User: The target is a leotiomyceta ACB domain-containing protein: MVAQSAEFTKATEESKKLKSKPNNDQLLKLYALYKIGTGEDFSKATAPGMFDMTGKAKYNAWKAEVEKGTKPEDAQKEYVKFVEELKSSLGFNA

The starting binder is a nanobody: EVQLLESGGGLVQPGGSLRLSCAASGRISGILAMAWFRQAPGKERELVSEILSSGSAGYADSVKGRFTISRDNSKNTLYLQMNSLKPEDTAVYYCNAEDLLHPGVGDYWGQGTLVTVSS

The predicted pose of the binder on its target:
């Protein structure tokens, strides 16, 4: 279990208040950073079947972030940073 | 807190067509993908077709060439055009949405709409 910083928790709430919808790559990046930031164990992830496009996208995004060596604390910081970037590029409904 | 409502099911003869609709509402900003699943009596729920927000679509082998998934973004509505229907397509069809933003990450499901293909 990984403790969530106040900044991370705030960022997860703010990601739901963007004026424009994030694209698929942006959503998948948020997903992957969240999985790592909360301490989810990729070694226990089930690889998706060949005909599961959604599952493949999620799995591959998570795998790629794990392969960068991102640690839970750093993933939380990167999530916060990325949400700030999305607020700037997509707009934000405070 | 995504809500999904299916419609369009019914009784149809083999070779016939139906168009299913699924209206999405609530906080839909985190939806990566929407999909149609089906469950026949005594069988496990199976993926029929999916569409990513990018527009990329996939189909189960059993329905390729017969079914077409599409989405009307202005109405937040997912469609499944089902042509050349066969008795083995008889099932309850469920709309599914995969949301990637926390809290609320996971699958959201509709209540289902019954499709019966019989003479």
């Amino acid at each position: 279990m990984v403790a969530q910083s106040a900044e991370f928790t705030k960022a997860t709430e703010e990601s739901k208040k963007l004026k424009s919808k994030p694209n698929n790559d942006q959503l998948l990046k948020l997903y992957a950073l969240y999985k790592i930031g909360t301490g989810e164990d990729f070694s226990k992830a089930t690889a998706p079947g060949m005909f599961d496009m959604t599952g493949k996208a999620k799995y591959n995004a998570w795998k790629a972030e794990v392969e960068k060596g991102t640690k839970p604390e750093d993933a939380q910081k990167e999530y916060v940073k990325f949400v700030e970037e999305l607020k700037s590029s997509l707009g934000f409904n405070a | 807190e995504v809500q999904l409502l299916e419609s369009g099911g019914g009784l149809v003869q083999p070779g016939g067509s139906l168009r299913l609709s699924c209206a999405a509402s609530g906080r839909i900003s985190g939806i990566l993908a929407m999909a149609w699943f089906r469950q026949a009596p005594g069988k496990e729920r199976e993926l029929v077709s999916e569409i990513l927000s990018s527009g990329s679509a996939g189909y189960a082998d059993s329905v390729k060439g017969r079914f077409t998934i599409s989405r009307d973004n202005s109405k937040n509505t997912l469609y499944l055009q089902m042509n050349s229907l066969k008795p083995e397509d008889t099932a309850v069809y469920y709309c599914n949405a995969e949301d990637l933003l926390h809290p609320g990450v996971g699958d959201y499901w509709g209540q289902g709409t019954l499709v019966t293909v019989s003479s």

Where do they meet?

Expert: The target site spans helices and loops, mixing hydrophobic L27, L28, Y31 and M53 with the lysines K16, K21 and K58. The nanobody's CDR1 lies against target K16, K21, N24 and L28, and its CDR2 against M53 and T54. CDR3 reaches target S15, K16, L27, L28, Y31, Y34 and K58. Numbering is sequential along each chain, not by an antibody scheme.

All structures and binding changes here are computed rather than measured. Each design is compared with the parent sequence, the best one so far.

User: What does G30S/I31D/L32F/E98D do to the nanobody?

Expert: It is predicted to bind more weakly. Binder S30 leans on target L27, D31 forms a salt bridge with target K21, and F32 spreads farther than leucine. However, D98 leaves target T54, and binder R27 and L101 lose target K16. These losses may outweigh the gains, but no single mutation can be blamed.

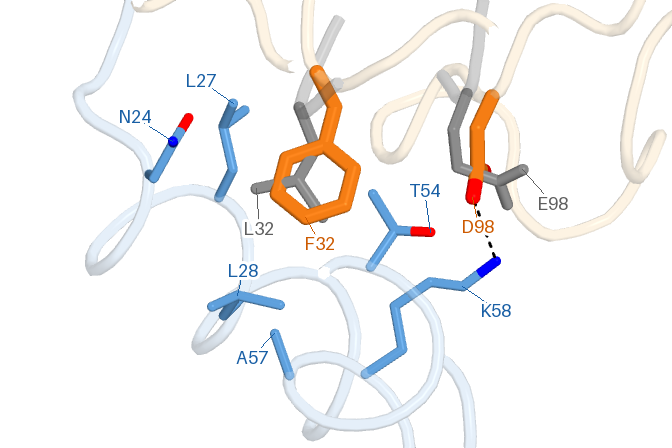
L32F and E98D, old side chains in gray and new in orange, with target N24, L28, T54 and K58 in blue. Here and below, any dashes link polar atoms that lie close in one sampled model; some don't hold up in repeat predictions, and the text doesn't count them.

User: What about L32T/S53R/L101V/H102Y?

Expert: This is computed to be strongly unfavorable, and no reliable binding pose emerges. In the parent sequence, L32 rests on target N24 and L28, and L101 on target S15, K16 and L27. Shortening both leucines may undermine that packing, though the other mutations could contribute.

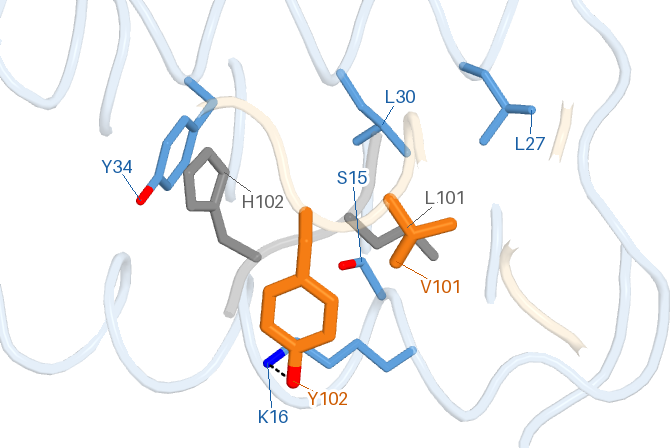
L101V and H102Y near target S15, K16, L27 and Y34.

User: And R27Y/I31F/L32Y/H102R?

Expert: Predicted binding is about the same, so the parent sequence stays. Binder Y27 hydrogen-bonds to the backbone of target K16, and Y32 adds target T54 and A57. R102 loses the hydrogen bond to target Y34 and brings positive charge near K16, possibly cancelling those gains.

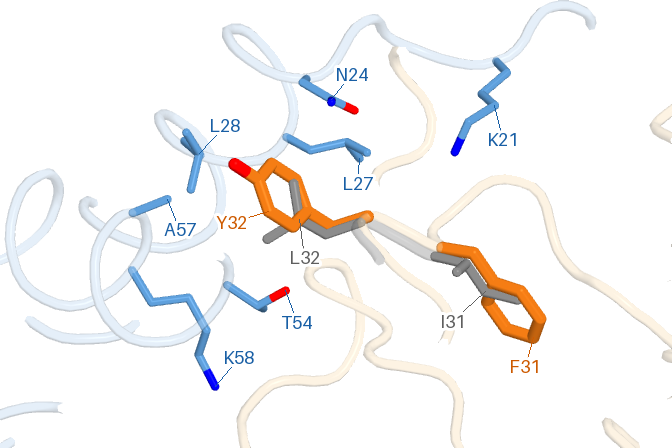
L32Y and I31F beside target K21, N24, L28, T54 and A57.

User: How does I31T fare?

Expert: It is computed to be unfavorable. Either residue makes a backbone hydrogen bond with target K21, while target T54 gains contact with binder L32 and loses it with binder E98. These shifts don't clearly explain the decline.

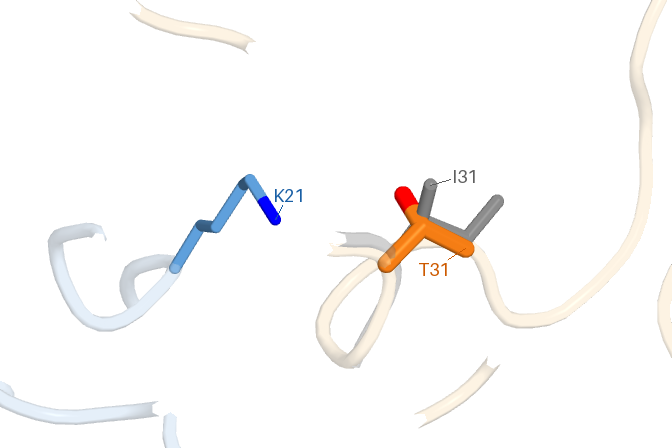
I31T next to target K21.

User: What happens with L100F?

Expert: The design is predicted to bind much more weakly. Binder L100 nestles among target L27, L28, Y31 and K58, whereas the phenylalanine version cannot be placed with confidence. The space probably suits a branched aliphatic side chain better than a bulky ring.

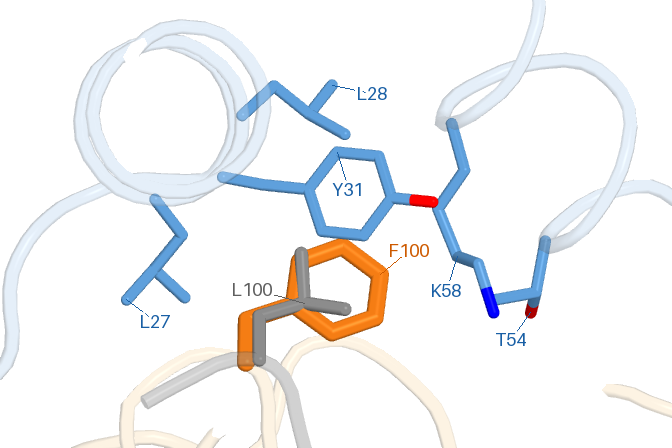
L100F among target L27, L28, Y31 and K58.

User: And I31M?

Expert: It is computed to be roughly neutral and is not kept. The backbone hydrogen bond with target K21 persists, suggesting it doesn't require isoleucine. Binder L32 trades target L28 for T54, and binder R27 and L101 slip off target K16, at little apparent cost.

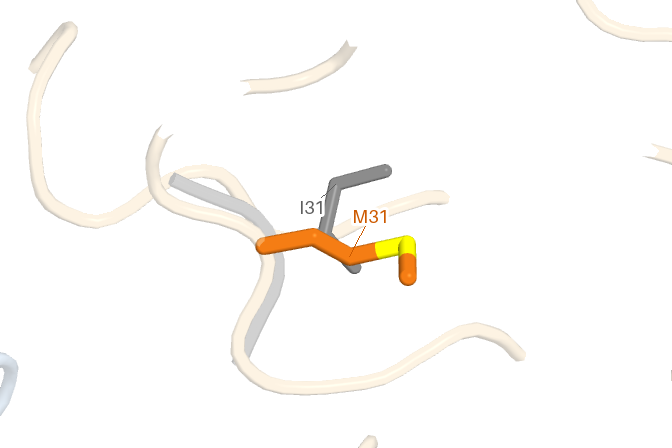
I31M, with no target residue close enough to draw.

User: What does E98D do alone?

Expert: This design is predicted to bind more tightly and becomes the parent sequence. Like glutamate, aspartate touches target T54 and forms a salt bridge with target K58, so the contacts don't explain the gain. A shorter acid may give up less flexibility on pairing. The earlier setback that included E98D therefore seems to stem from the accompanying mutations or their combination.

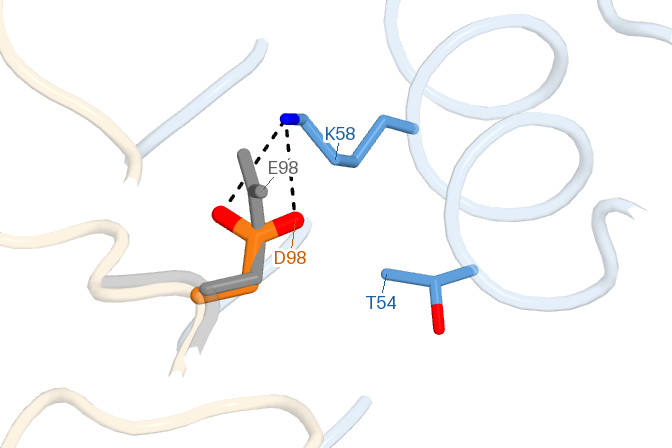
E98D facing target T54 and K58.

User: What about D98Y?

Expert: It is computed to be highly unfavorable, leaving the pose uncertain. Tyrosine removes the charge that pairs with target K58 and puts a large ring where a small acid meets target T54. Either change could be responsible.

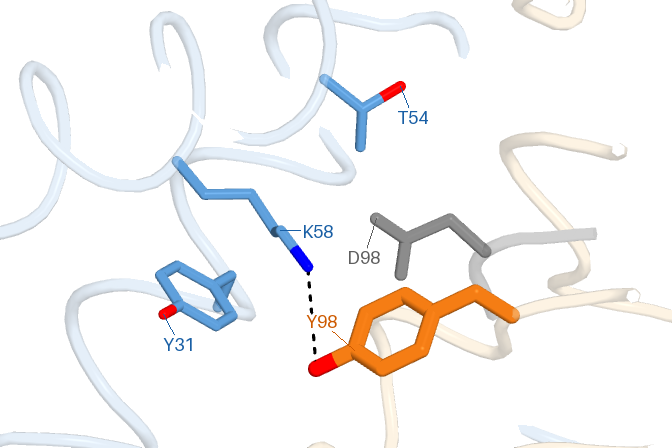
D98Y with target Y31, T54 and K58.

User: How does S29I/L32F fare?

Expert: Tighter binding is predicted, and both mutations join E98D in the parent sequence. Binder I29 keeps the backbone hydrogen bond with target K21 and adds packing against target K16, S20 and K21, plausibly using the lysines' hydrocarbon stems. Binder F32 retains target N24 and L28, gives up K58 and reaches T54 and A57. Broader nonpolar coverage probably helps, though neither mutation is tested alone.

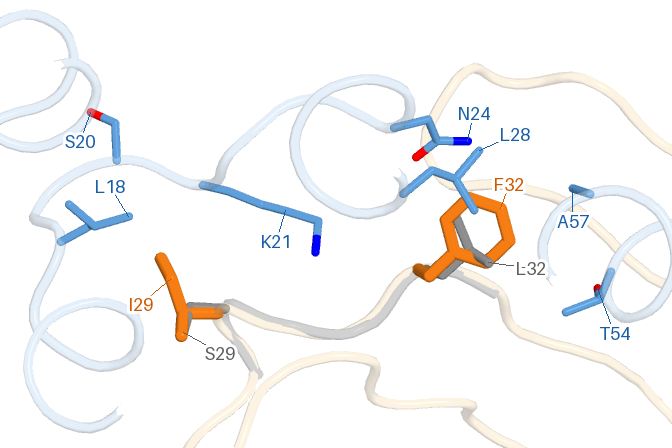
L32F and S29I against target S20, K21, N24, L28, T54 and A57.

User: And A57T in the binder?

Expert: Computed binding is essentially unchanged, so alanine stays. Both side chains only graze target M53, suggesting that this CDR2 position is peripheral.

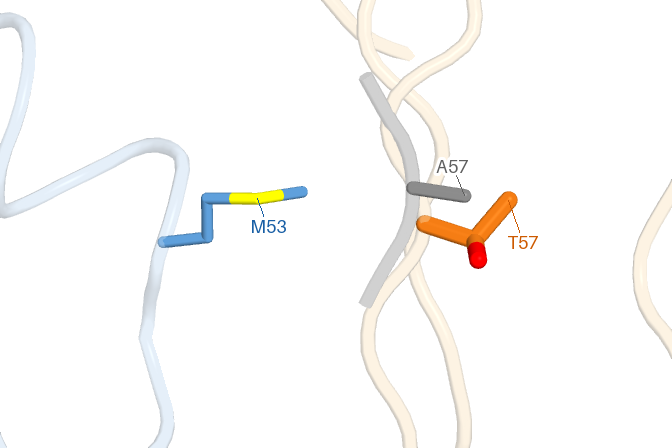
A57T near target M53.

User: What does E50L/S53D/L101I/G104A do?

Expert: It is predicted to bind far more weakly. Binder L50 still touches target M53 but loses glutamate's hydrogen bonds to the target's M53 and T54 backbone and to T54 itself. That may outweigh removing a like charge near target D52 and gaining a salt bridge from binder D53 to target K21. I101 keeps leucine's partners and position 104 makes no lasting contact, so E50L is the likeliest cause, though it isn't isolated.

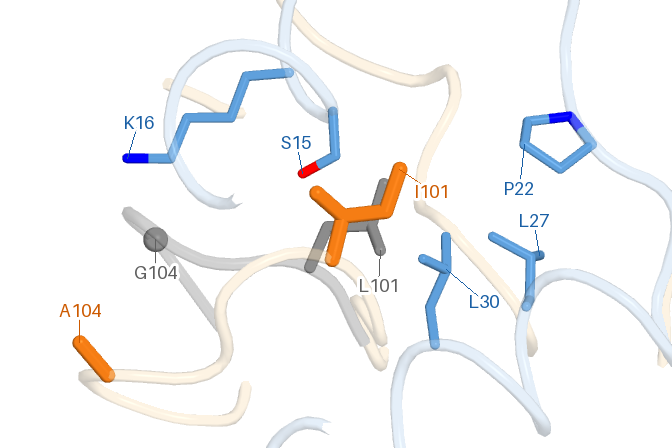
L101I and G104A with target S15, K16, L27 and L30.

User: What about F32N?

Expert: This mutation is computed to be very unfavorable. Asparagine hydrogen-bonds to target N24, but the ring's packing across target N24, L28, T54 and A57 disappears. Polar bonds apparently cannot replace that coverage.

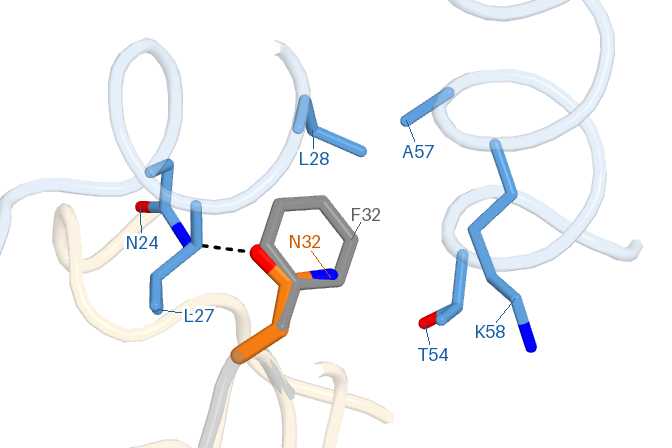
F32N amid target N24, L28, T54 and A57.

User: And F32M/S53K?

Expert: Much weaker binding is predicted. Methionine keeps most of the ring's partners but misses target A57. Binder K53 merely brushes the target, placing positive charge near its K21, and binder I29 and I31 lose their backbone hydrogen bonds with that lysine. Repulsion and poorer packing could both contribute, despite new contacts from binder I28 and N76 to target K21.

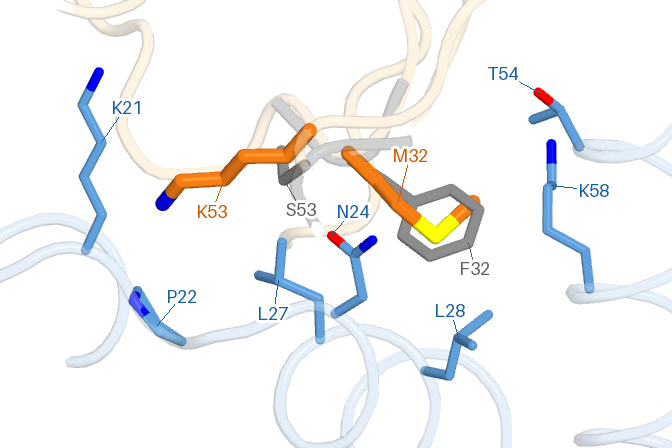
F32M and S53K beside target K21, P22, N24, L28 and T54.

User: What happens with L52F/D99S?

Expert: The pair is computed to be unfavorable. Binder F52 keeps target M53 and T54 and adds A57, but binder S56 and D98 lose target M53 and T54, respectively. The ring may displace its neighbors. Position 99 has no stable target contact either way, although it might influence the shape of CDR3.

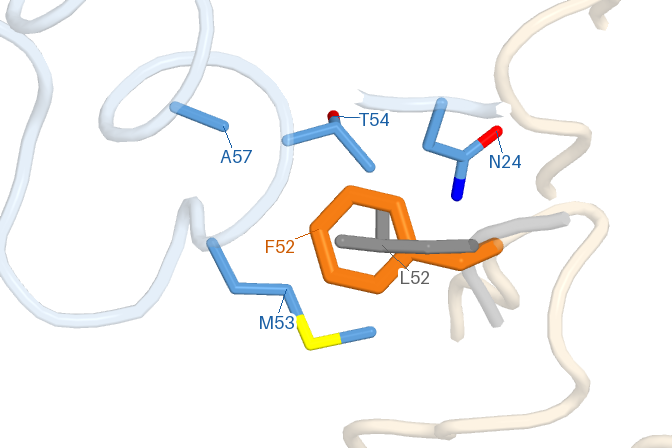
L52F near target M53, T54 and A57.

User: How does F32A/H102R fare?

Expert: It is predicted to bind much more weakly. Alanine scarcely reaches the target, vacating the ring's patch. Binder R102 gains a salt bridge with target E13 but lies against the positive target K16. Given the F32N result, losing the ring is the more plausible cause.

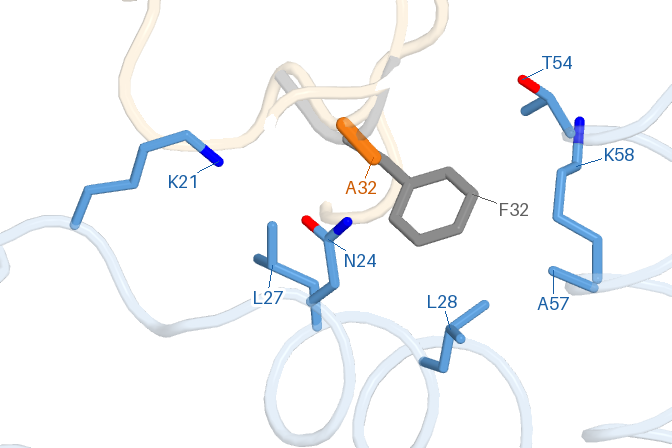
F32A with target N24, L27, L28, T54 and A57.

User: And F32I/L101Q?

Expert: This is computed to be strongly unfavorable, with no dependable pose to inspect. Isoleucine lacks the ring's reach, and glutamine puts a polar amide where binder L101 meets target S15, K16 and L27. Both could erode hydrophobic packing.

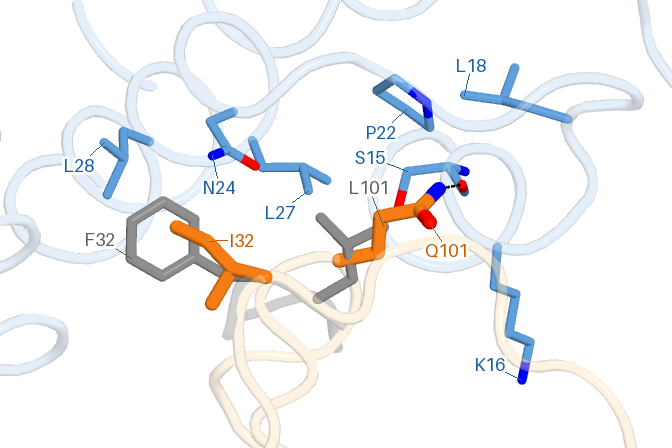
L101Q and F32I near target S15, K16, N24, L27 and L28.

User: What about R27N/A33S/H102R/V105L?

Expert: The combination is computed to be favorable and is carried forward. Binder N27 replaces arginine's packing against target K16 with a hydrogen bond to its backbone, removing a positive charge near that lysine. Binder S33 keeps alanine's contact with target T54 and adds a hydrogen bond. Neither R102 nor L105 steadily touches the target, so the CDR1 mutations offer the clearer explanation, although none is isolated.

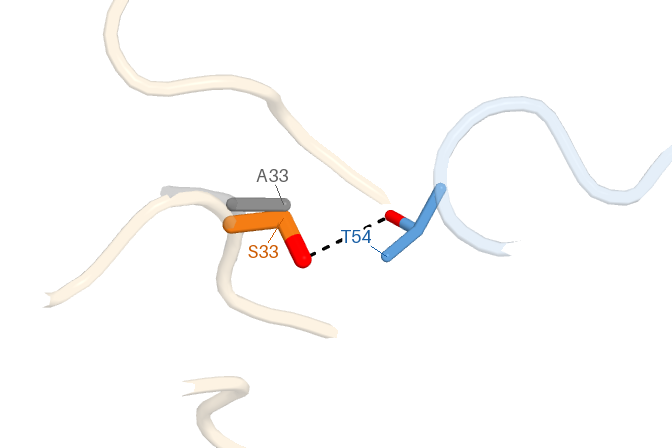
A33S beside target T54.

User: Which design is best overall?

Expert: R27N/S29I/L32F/A33S/E98D/H102R/V105L, which is predicted to bind far more tightly than the start and has a confidently modelled interface. Its sequence is: EVQLLESGGGLVQPGGSLRLSCAASGNIIGIFSMAWFRQAPGKERELVSEILSSGSAGYADSVKGRFTISRDNSKNTLYLQMNSLKPEDTAVYYCNADDLLRPGLGDYWGQGTLVTVSS

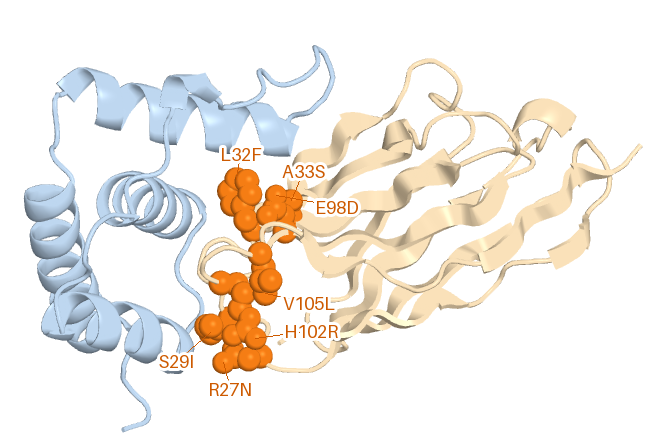
The whole final complex, with the target pale blue, the binder pale orange and side chains that differ from the start as orange spheres.

User: What does this target want from a binder?

Expert: The predictions favor a closely fitted hydrophobic center. That means an aromatic ring at binder position 32, spanning target N24, L27, L28, T54 and A57, with leucines at 100 and 101 around target L27. Binder I29 and L52 extend the packing to target K21 and M53, respectively.

Around that center, they favor well-placed polar groups: a short acid at 98 for target K58, glutamate at 50 for the target's M53 and T54 backbone, and backbone hydrogen bonds linking 29 and 31 to target K21. Small, neutral hydrogen-bonding residues at 27 and 33 may also help.

They disfavor a small or polar replacement for the ring at 32, aromatic bulk at 98 or 100, and threonine at 31. Less certainly, since the evidence comes from combined mutations, they also argue against removing the acid at 50, adding positive charge at 53, or making 101 shorter or polar.